# Fitting a nanobody to a TusA family sulfurtransferase

The target was a TusA family sulfurtransferase from a Deltaproteobacteria bacterium: MNPPDETLDLTGVPCPQNAARTLMLLARMDSGEVLELIIDDGEPISLVPESIEDEGHEILSQEQLPDGRWRLRVQVD

The starting binder was a nanobody (VHH) of 115 residues: QVQLVESGGGLVQAGGSLRLSCAASGFASNSYIAYWYRQAPGKEREWVAAINTGVGVKEYADSVKGRFTISRDNAKNTVYLQMNSLKPEDTAVYYCYVYQGSKYWGQGTQVTVSA

In silico complex, binder last:
Amino acid sequence: MNPPDETLDLTGVPCPQNAARTLMLLARMDSGEVLELIIDDGEPISLVPESIEDEGHEILSQEQLPDGRWRLRVQVD
Amino acid sequence: QVQLVESGGGLVQAGGSLRLSCAASGFASNSYIAYWYRQAPGKEREWVAAINTGVGVKEYADSVKGRFTISRDNAKNTVYLQMNSLKPEDTAVYYCYVYQGSKYWGQGTQVTVSA
């Protein structure tokens, strides 16, 4: 598995600020690059993936961590 | 057609301040992500600051945190970069970059900080 090009830990960051920060980082990354994103369970995992896909980026994986948080790998469009 | 016009660059002594402006026009809505980048001679373009104008979230590169402030005047559809405590290493051409479904770049404005 290749390391991500960027990482963003949004533990404790609520919607919509978490989605906004994610999209702001993705928009300055190059097409094809991969972001590894950490978000909380609950509202974040329900809404942030949708925001990412609405902007045209691809979610490569979603993995729930033992502590309940989620790790996403996102490929920039 | 989307246009971005930077202004406010100039020559300033170290420790001084400048405010850059990015006037944005032609966007479908006033909600977008605006960024400042800079490029010094012989170096790669680097990100400086960003604002999501829809929700007001701001981010900064570590090298400028505490010294630079990004902001937006909704009435004028203009994004600002307030640069305080300037250092010679801040010398660069500063570019406005906006994302709203596509990527838009301004022409840049020169900032020169003398020792």

The site centred on a helical stretch of the target carrying Pro16, Gln17, Ala20, Arg21, Leu23, Met24, Ala27 and Arg28. Its middle was hydrophobic, and Met29, Glu55 and Asp77 lay at its edge. The nanobody met this surface with all three binding loops (CDR1, CDR2 and CDR3) and with framework residue Trp47.

Nothing was measured in the lab: every structure and every effect on binding was a computed prediction. Residues are numbered sequentially along each chain, with no antibody scheme. Every substitution was made in the binder, starting from the best design so far.

## 1. Ser102 to Arg and Lys103 to Arg

In CDR3, Ser102 had no steady contact, and Lys103 only grazed the target's Ala27 and Met29. Changing both to arginine was predicted to diminish affinity relative to the starting design. No reliable pose emerged to explain why, and the pair was dropped.

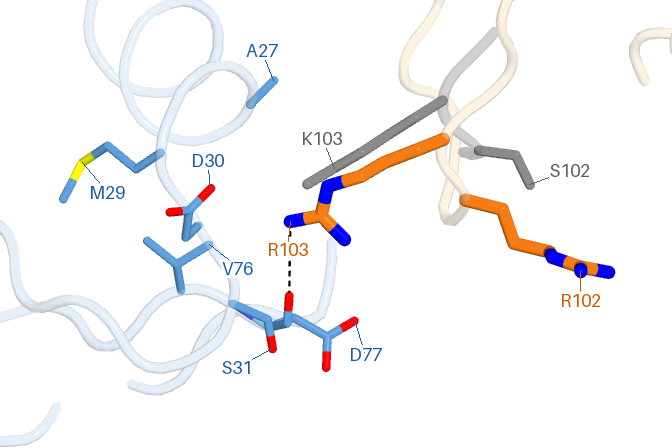
Ser102 to Arg and Lys103 to Arg near the target's Ala27, Met29 and Asp77, with old side chains gray, new ones orange and target residues blue. In every panel, a dashed line is a polar contact in that particular model; the description keeps to bonds found in a majority of the models.

## 2. Ala34 to Val, Asn52 to Asp and Ser102 to Gly

Of these three residues, only Asn52 in CDR2 had a steady contact, resting on the target's Met24. With all three replaced, predicted binding got far worse. The complex could not be modelled with confidence, and no single substitution could be blamed.

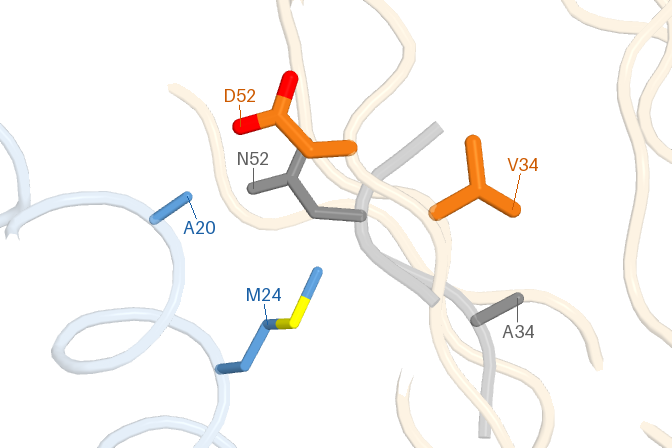
Asn52 to Asp and Ala34 to Val, with the target's Ala20 and Met24.

## 3. Ile33 to Leu and Asn52 to Leu

Ile33 in CDR1 lay against the target's Leu23 and Met24, and Asn52 shared that methionine. With leucine at both positions, computed binding went sharply down, leaving no trustworthy pose. Leucine suits a hydrophobic patch in principle, so shape may have been the problem at either position.

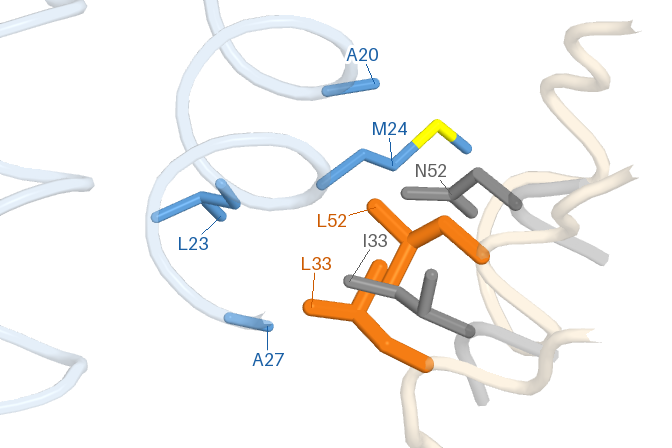
Ile33 to Leu and Asn52 to Leu beside the target's Ala20, Leu23, Met24 and Ala27.

## 4. Asn52 to Phe

Here an aromatic ring alone replaced the small amide touching the target's Met24. Next to the starting design, this variant was predicted to bind far worse. Its pose was uncertain, but added hydrophobic bulk was evidently not enough.

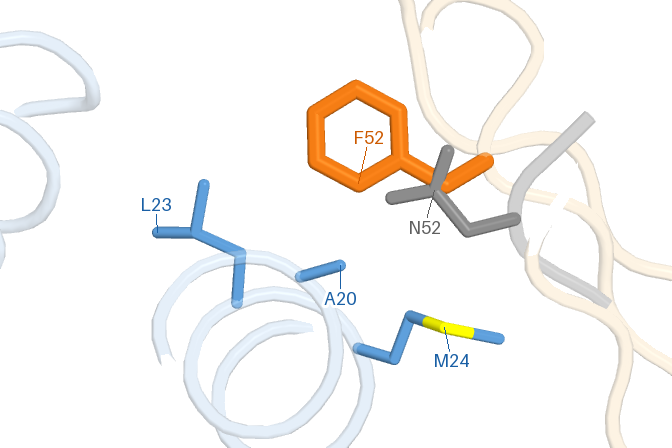
Asn52 to Phe near the target's Ala20, Leu23 and Met24.

## 5. Asn52 to Tyr

The same asparagine on the target's Met24 became tyrosine. In the prediction, this seemed to help binding, and the variant became the best design so far.

Tyr52 spread across the target's Ala20, Leu23 and Met24. The binder's Ile33 also reached target Ala27, and its Tyr35 gained a hydrogen bond to target Arg28. Broader coverage of the helix probably contributed, but it did not explain the contrast with phenylalanine. The hydroxyl may have suited a partly exposed position, though it made no evident hydrogen bond to the target.

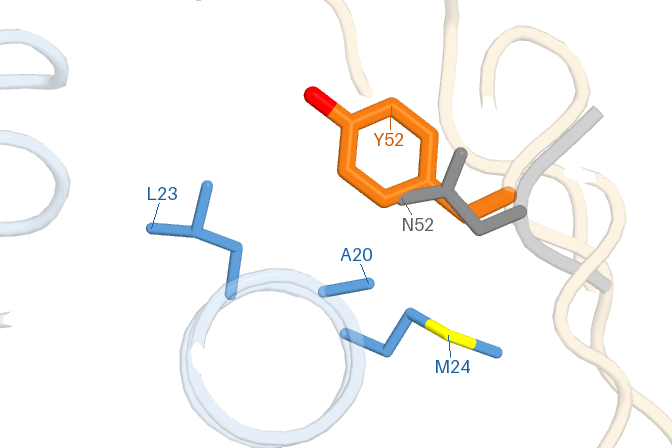
Asn52 to Tyr with the target's Ala20, Leu23 and Met24.

## 6. Tyr35 to Glu and Tyr52 to Val

Tyr35 in CDR1 leaned on the target's Met24 and Arg28, hydrogen-bonding to the backbone of the first and also to the second. Tyr52 covered target Ala20, Leu23 and Met24. Replacing both compromised predicted affinity, so the tyrosines stayed.

Glu35 only brushed target Met24 and formed no salt bridge with Arg28, while Val52 fell short of target Leu23. The binder's Trp47 shifted from target Arg28 to Met24, and its Glu59 lost a salt bridge to target Arg21. The new packing elsewhere apparently did not repay these losses.

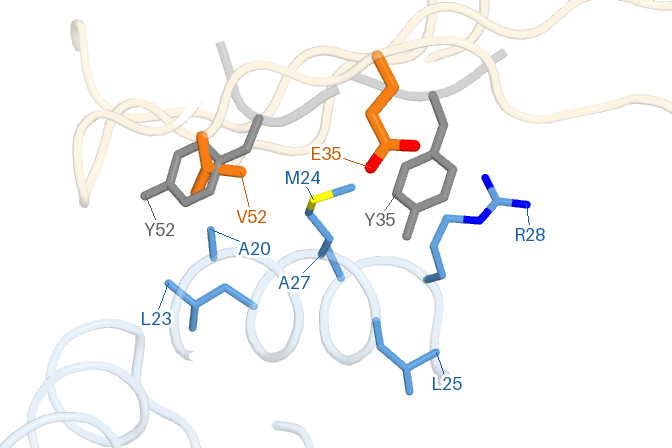
Tyr35 to Glu and Tyr52 to Val along the target's Ala20, Leu23, Met24 and Arg28.

## 7. Tyr99 to Arg

Tyr99 in CDR3 rested on the target's Ala27. Arginine here was predicted to diminish affinity greatly and was not kept.

Arg99 did form a salt bridge with target Asp77 and a hydrogen bond to the backbone of target Glu55. However, the binder's Tyr35 left target Arg28 for Ala27, and its Ile33 lost Ala27. Reaching the acidic edge seemed to have disturbed the fit on the helix.

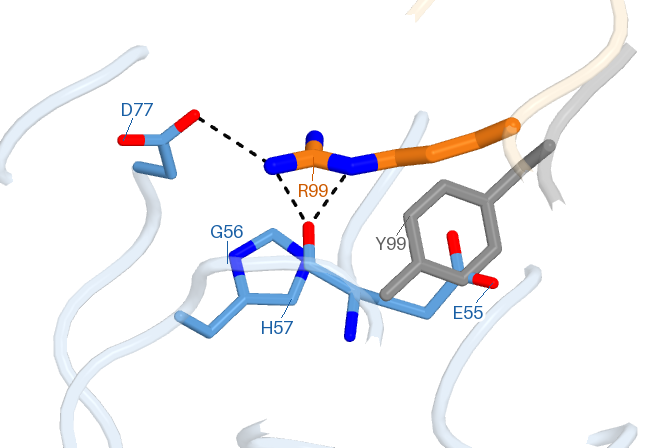
Tyr99 to Arg near the target's Glu55, His57 and Asp77, with the old binder laid onto the new pose.

## 8. Ser31 to Thr

The binder's Ser31, in CDR1, had no steady contact with the target. With threonine there, predicted binding got better, and the substitution was carried forward. Thr31 made no steady contact either, so the contacts offered no explanation. An effect on loop shape was one possibility.

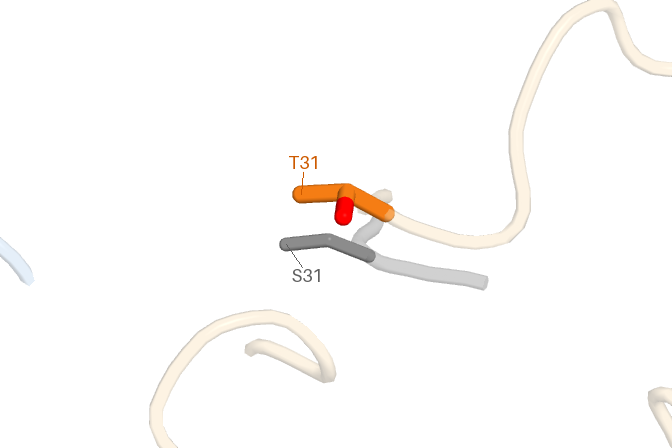
Ser31 to Thr, with no target residue close enough to be drawn.

## 9. Ile51 to Val and Tyr99 to Pro

Ile51 in CDR2 scarcely met the target's Met24, while Tyr99 sat on target Ala27. The pair sent computed binding far below the best design so far, with no dependable pose. Proline restricts the backbone and may have distorted CDR3, but its effect was not separated from the valine's.

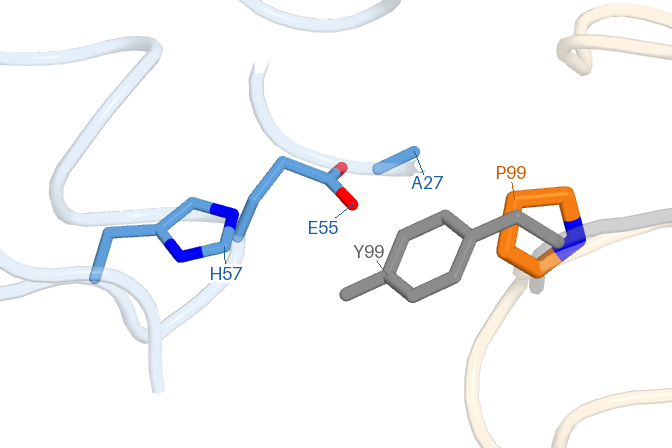
Tyr99 to Pro near the target's Ala27, Glu55 and His57.

## 10. Tyr35 to Ala and Ala50 to Ile

Tyr35 packed against and hydrogen-bonded to the target's Met24 and Arg28, whereas Ala50 in CDR2 just skimmed Met24. The variant was predicted to bind about as well as the best design so far, which stayed in place.

Ala35 made no steady contact, but Ile50 took over the packing on both target residues. The binder's Tyr99 gained a hydrogen bond to the backbone of target Glu55, and its Val57 lost target Gln17. This suggested that hydrophobic filling from a neighbour could stand in for Tyr35.

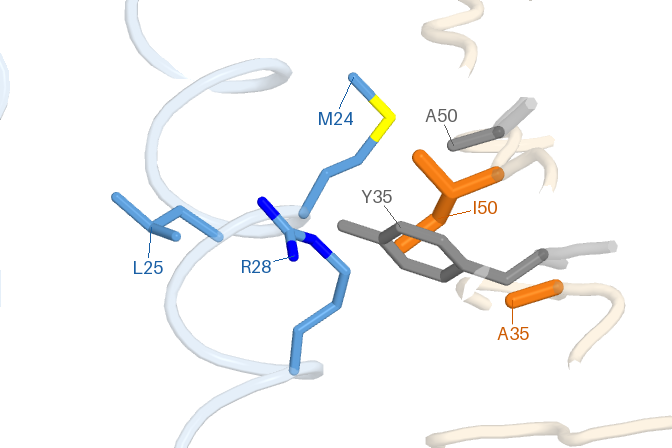
Tyr35 to Ala and Ala50 to Ile beside the target's Met24 and Arg28.

## 11. Tyr35 to Arg and Tyr97 to Trp

Tyr35 held the target's Met24 and Arg28, and Tyr97 in CDR3 had hydrogen-bonded to the backbone of target Ala27 in the starting model. Together, the substitutions seemed to hurt predicted binding badly, and the pose became unreliable. Repulsion between Arg35 and target Arg28, or crowding by tryptophan, could have been responsible.

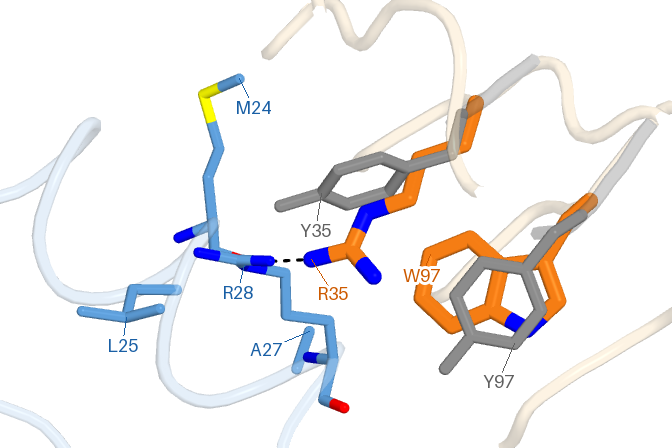
Tyr35 to Arg and Tyr97 to Trp near the target's Met24, Ala27 and Arg28.

## 12. Tyr99 to Arg

The tyrosine on the target's Ala27 was again changed to arginine, now with the binder's Thr31 present. This severely compromised predicted affinity.

Arg99 formed salt bridges with both Glu55 and Asp77 of the target. Yet the binder's Tyr35 lost its hydrogen bonds to target Met24 and Arg28, and its Ile33 again lost target Ala27. Arg99 and Tyr35 seemed to favor different poses.

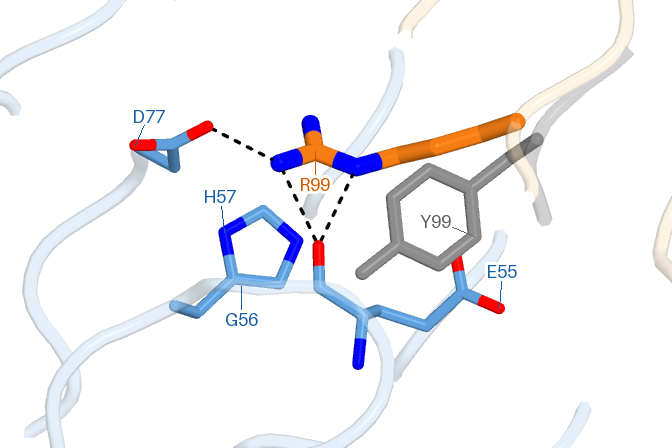
Tyr99 to Arg with the target's Glu55, His57 and Asp77, the old binder laid onto the new pose.

## 13. Val57 to Arg

Val57 in CDR2 nestled against the target's Gln17, Ala20 and Met24. Arginine here was predicted to weaken binding greatly, and no convincing pose was found. A long, charged side chain probably fitted poorly in this snug spot near target Arg21.

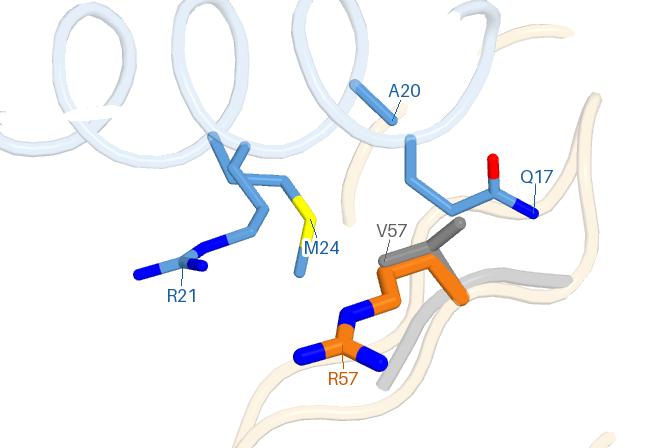
Val57 to Arg near the target's Gln17, Ala20, Arg21 and Met24, with the variant laid onto the earlier design's pose.

## 14. Val57 to Ala

The same valine, touching the target's Gln17, Ala20 and Met24, was trimmed to alanine. Predicted binding got far worse, again without a reliable pose. Since both enlarging and shrinking it fared badly, valine's compact hydrophobic shape probably mattered.

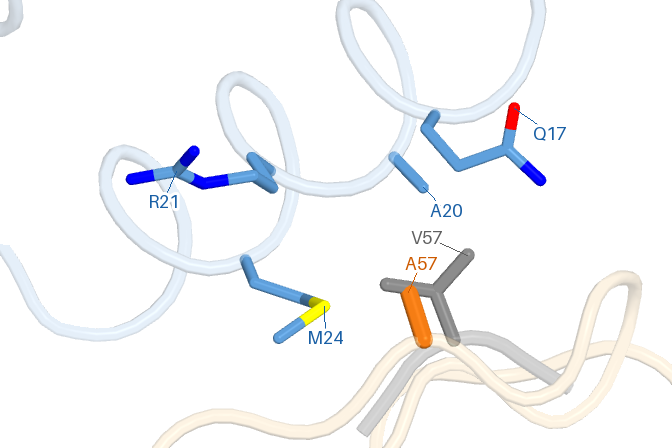
Val57 to Ala beside the target's Gln17, Ala20, Arg21 and Met24.

## 15. Tyr35 to Leu, Tyr99 to Arg and Lys103 to Arg

Tyr35 engaged the target's Met24 and Arg28, Tyr99 lay on target Ala27, and Lys103 by now hydrogen-bonded to the backbone of target Met29. Computed binding went up against the best design so far, and all three substitutions were kept.

Leu35 packed against the target's Ala27 and Arg28. Arg99 stayed on target Ala27 while forming salt bridges with Glu55 and Asp77, and Arg103 hydrogen-bonded to the backbone of target Asp77. The binder's Gly101 added a backbone hydrogen bond to target Glu55, and its Ala50 settled on target Met24.

Leucine has no side-chain hydrogen bonds to satisfy, so it may have tolerated the pose that Arg99 favored. Arg103 could also have contributed, as no variant separated the two.

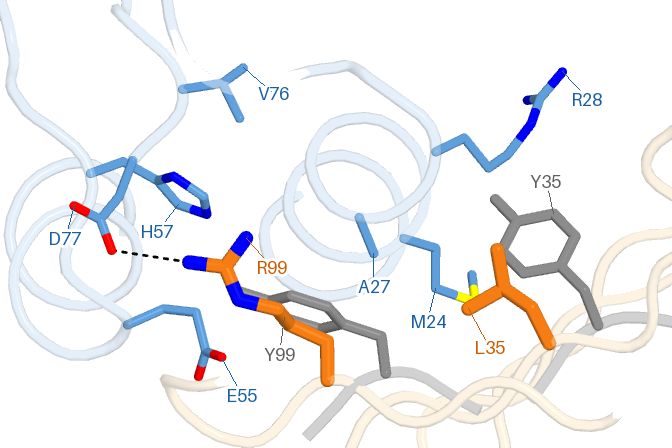
Tyr35 to Leu and Tyr99 to Arg with the target's Ala27, Arg28, Glu55 and Asp77.

## 16. Tyr52 to Asp and Tyr97 to Phe

At this stage Tyr52 lay on the target's Ala20 and Met24, and Tyr97 only grazed target Ala27. This variant was predicted to bind better than the best design so far and replaced it.

Asp52 touched only target Ala20, and Phe97 remained marginal. The binder's Val55 gained target Ala20, while its Ile33 lost target Ala27. These shifts did not clearly explain the gain or assign it to either substitution. Asp52 had also appeared in step 2, so its effect probably depended on the accompanying residues.

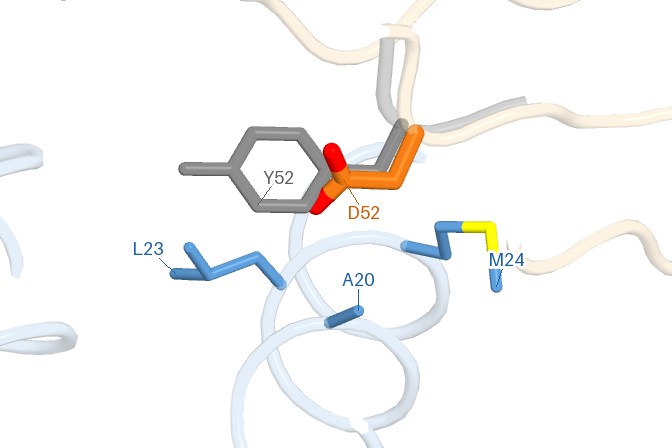
Tyr52 to Asp near the target's Ala20, Leu23 and Met24.

## 17. Arg103 to Glu

Arg103 hydrogen-bonded to the backbone of the target's Asp77. Reversing its charge seemed to hurt predicted binding badly, so the arginine stayed.

Glu103 made no steady contact. The binder's Arg99 lost both salt bridges and bonded to the backbone of target Met29, while its Gly101 let go of target Glu55. A negative charge probably pushed CDR3 away from the acidic edge.

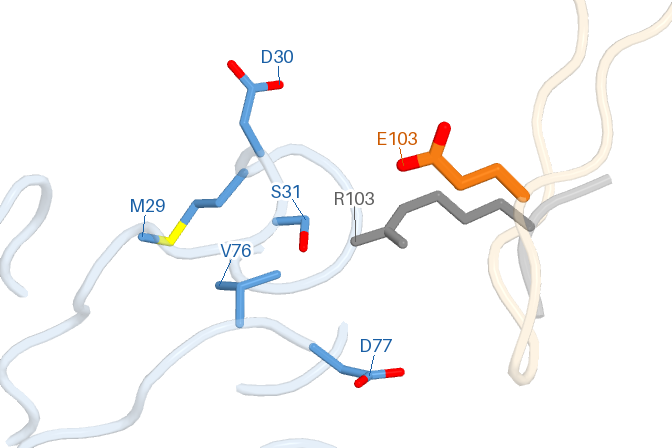
Arg103 to Glu near the target's Met29, Asp30 and Asp77.

## The final design

The best design overall came from step 16: QVQLVESGGGLVQAGGSLRLSCAASGFASNTYIALWYRQAPGKEREWVAAIDTGVGVKEYADSVKGRFTISRDNAKNTVYLQMNSLKPEDTAVYYCFVRQGSRYWGQGTQVTVSA

It differed from the start by Ser31 to Thr, Tyr35 to Leu, Asn52 to Asp, Tyr97 to Phe, Tyr99 to Arg and Lys103 to Arg. It was predicted to bind far better than the start, with a confidently modelled interface.

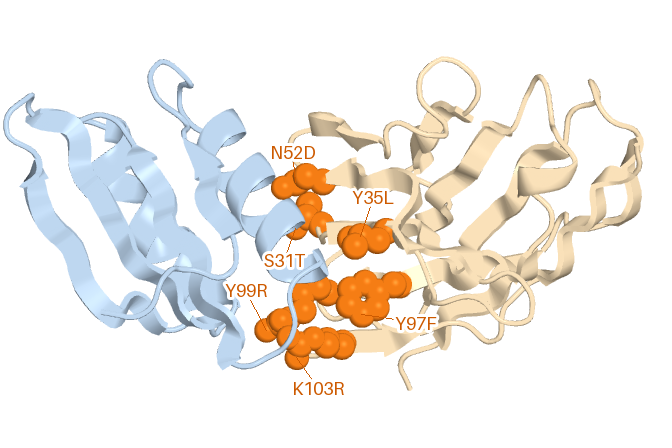
The whole final complex, with the target pale blue, the binder pale orange and side chains that differ from the start as orange spheres.

## What this target wants from a binder

The predictions favored close hydrophobic packing along the helix. The binder's Ile33 covered target Leu23 and Met24, its Leu35 and Trp47 met target Arg28, and its Ala50 and Val55 touched target Met24 and Ala20 respectively. Binder position 57 favored valine over both alanine and arginine, and Glu59 supplied a salt bridge to target Arg21.

At the target's acidic edge, Glu55 and Asp77, the predictions favored arginine at binder positions 99 and 103. Arg99 paid off only alongside Leu35 and Arg103, so it was best treated as part of that set. Binder position 52 followed no simple size rule, with tyrosine and aspartate each appearing in improved designs, and Thr31 helped without a steady contact.

The predictions argued against a negative charge at binder position 103, phenylalanine at 52 and, less certainly, charged residues at 35 or proline at 99. Above all, they favored new salt bridges only when the grip on the helix survived.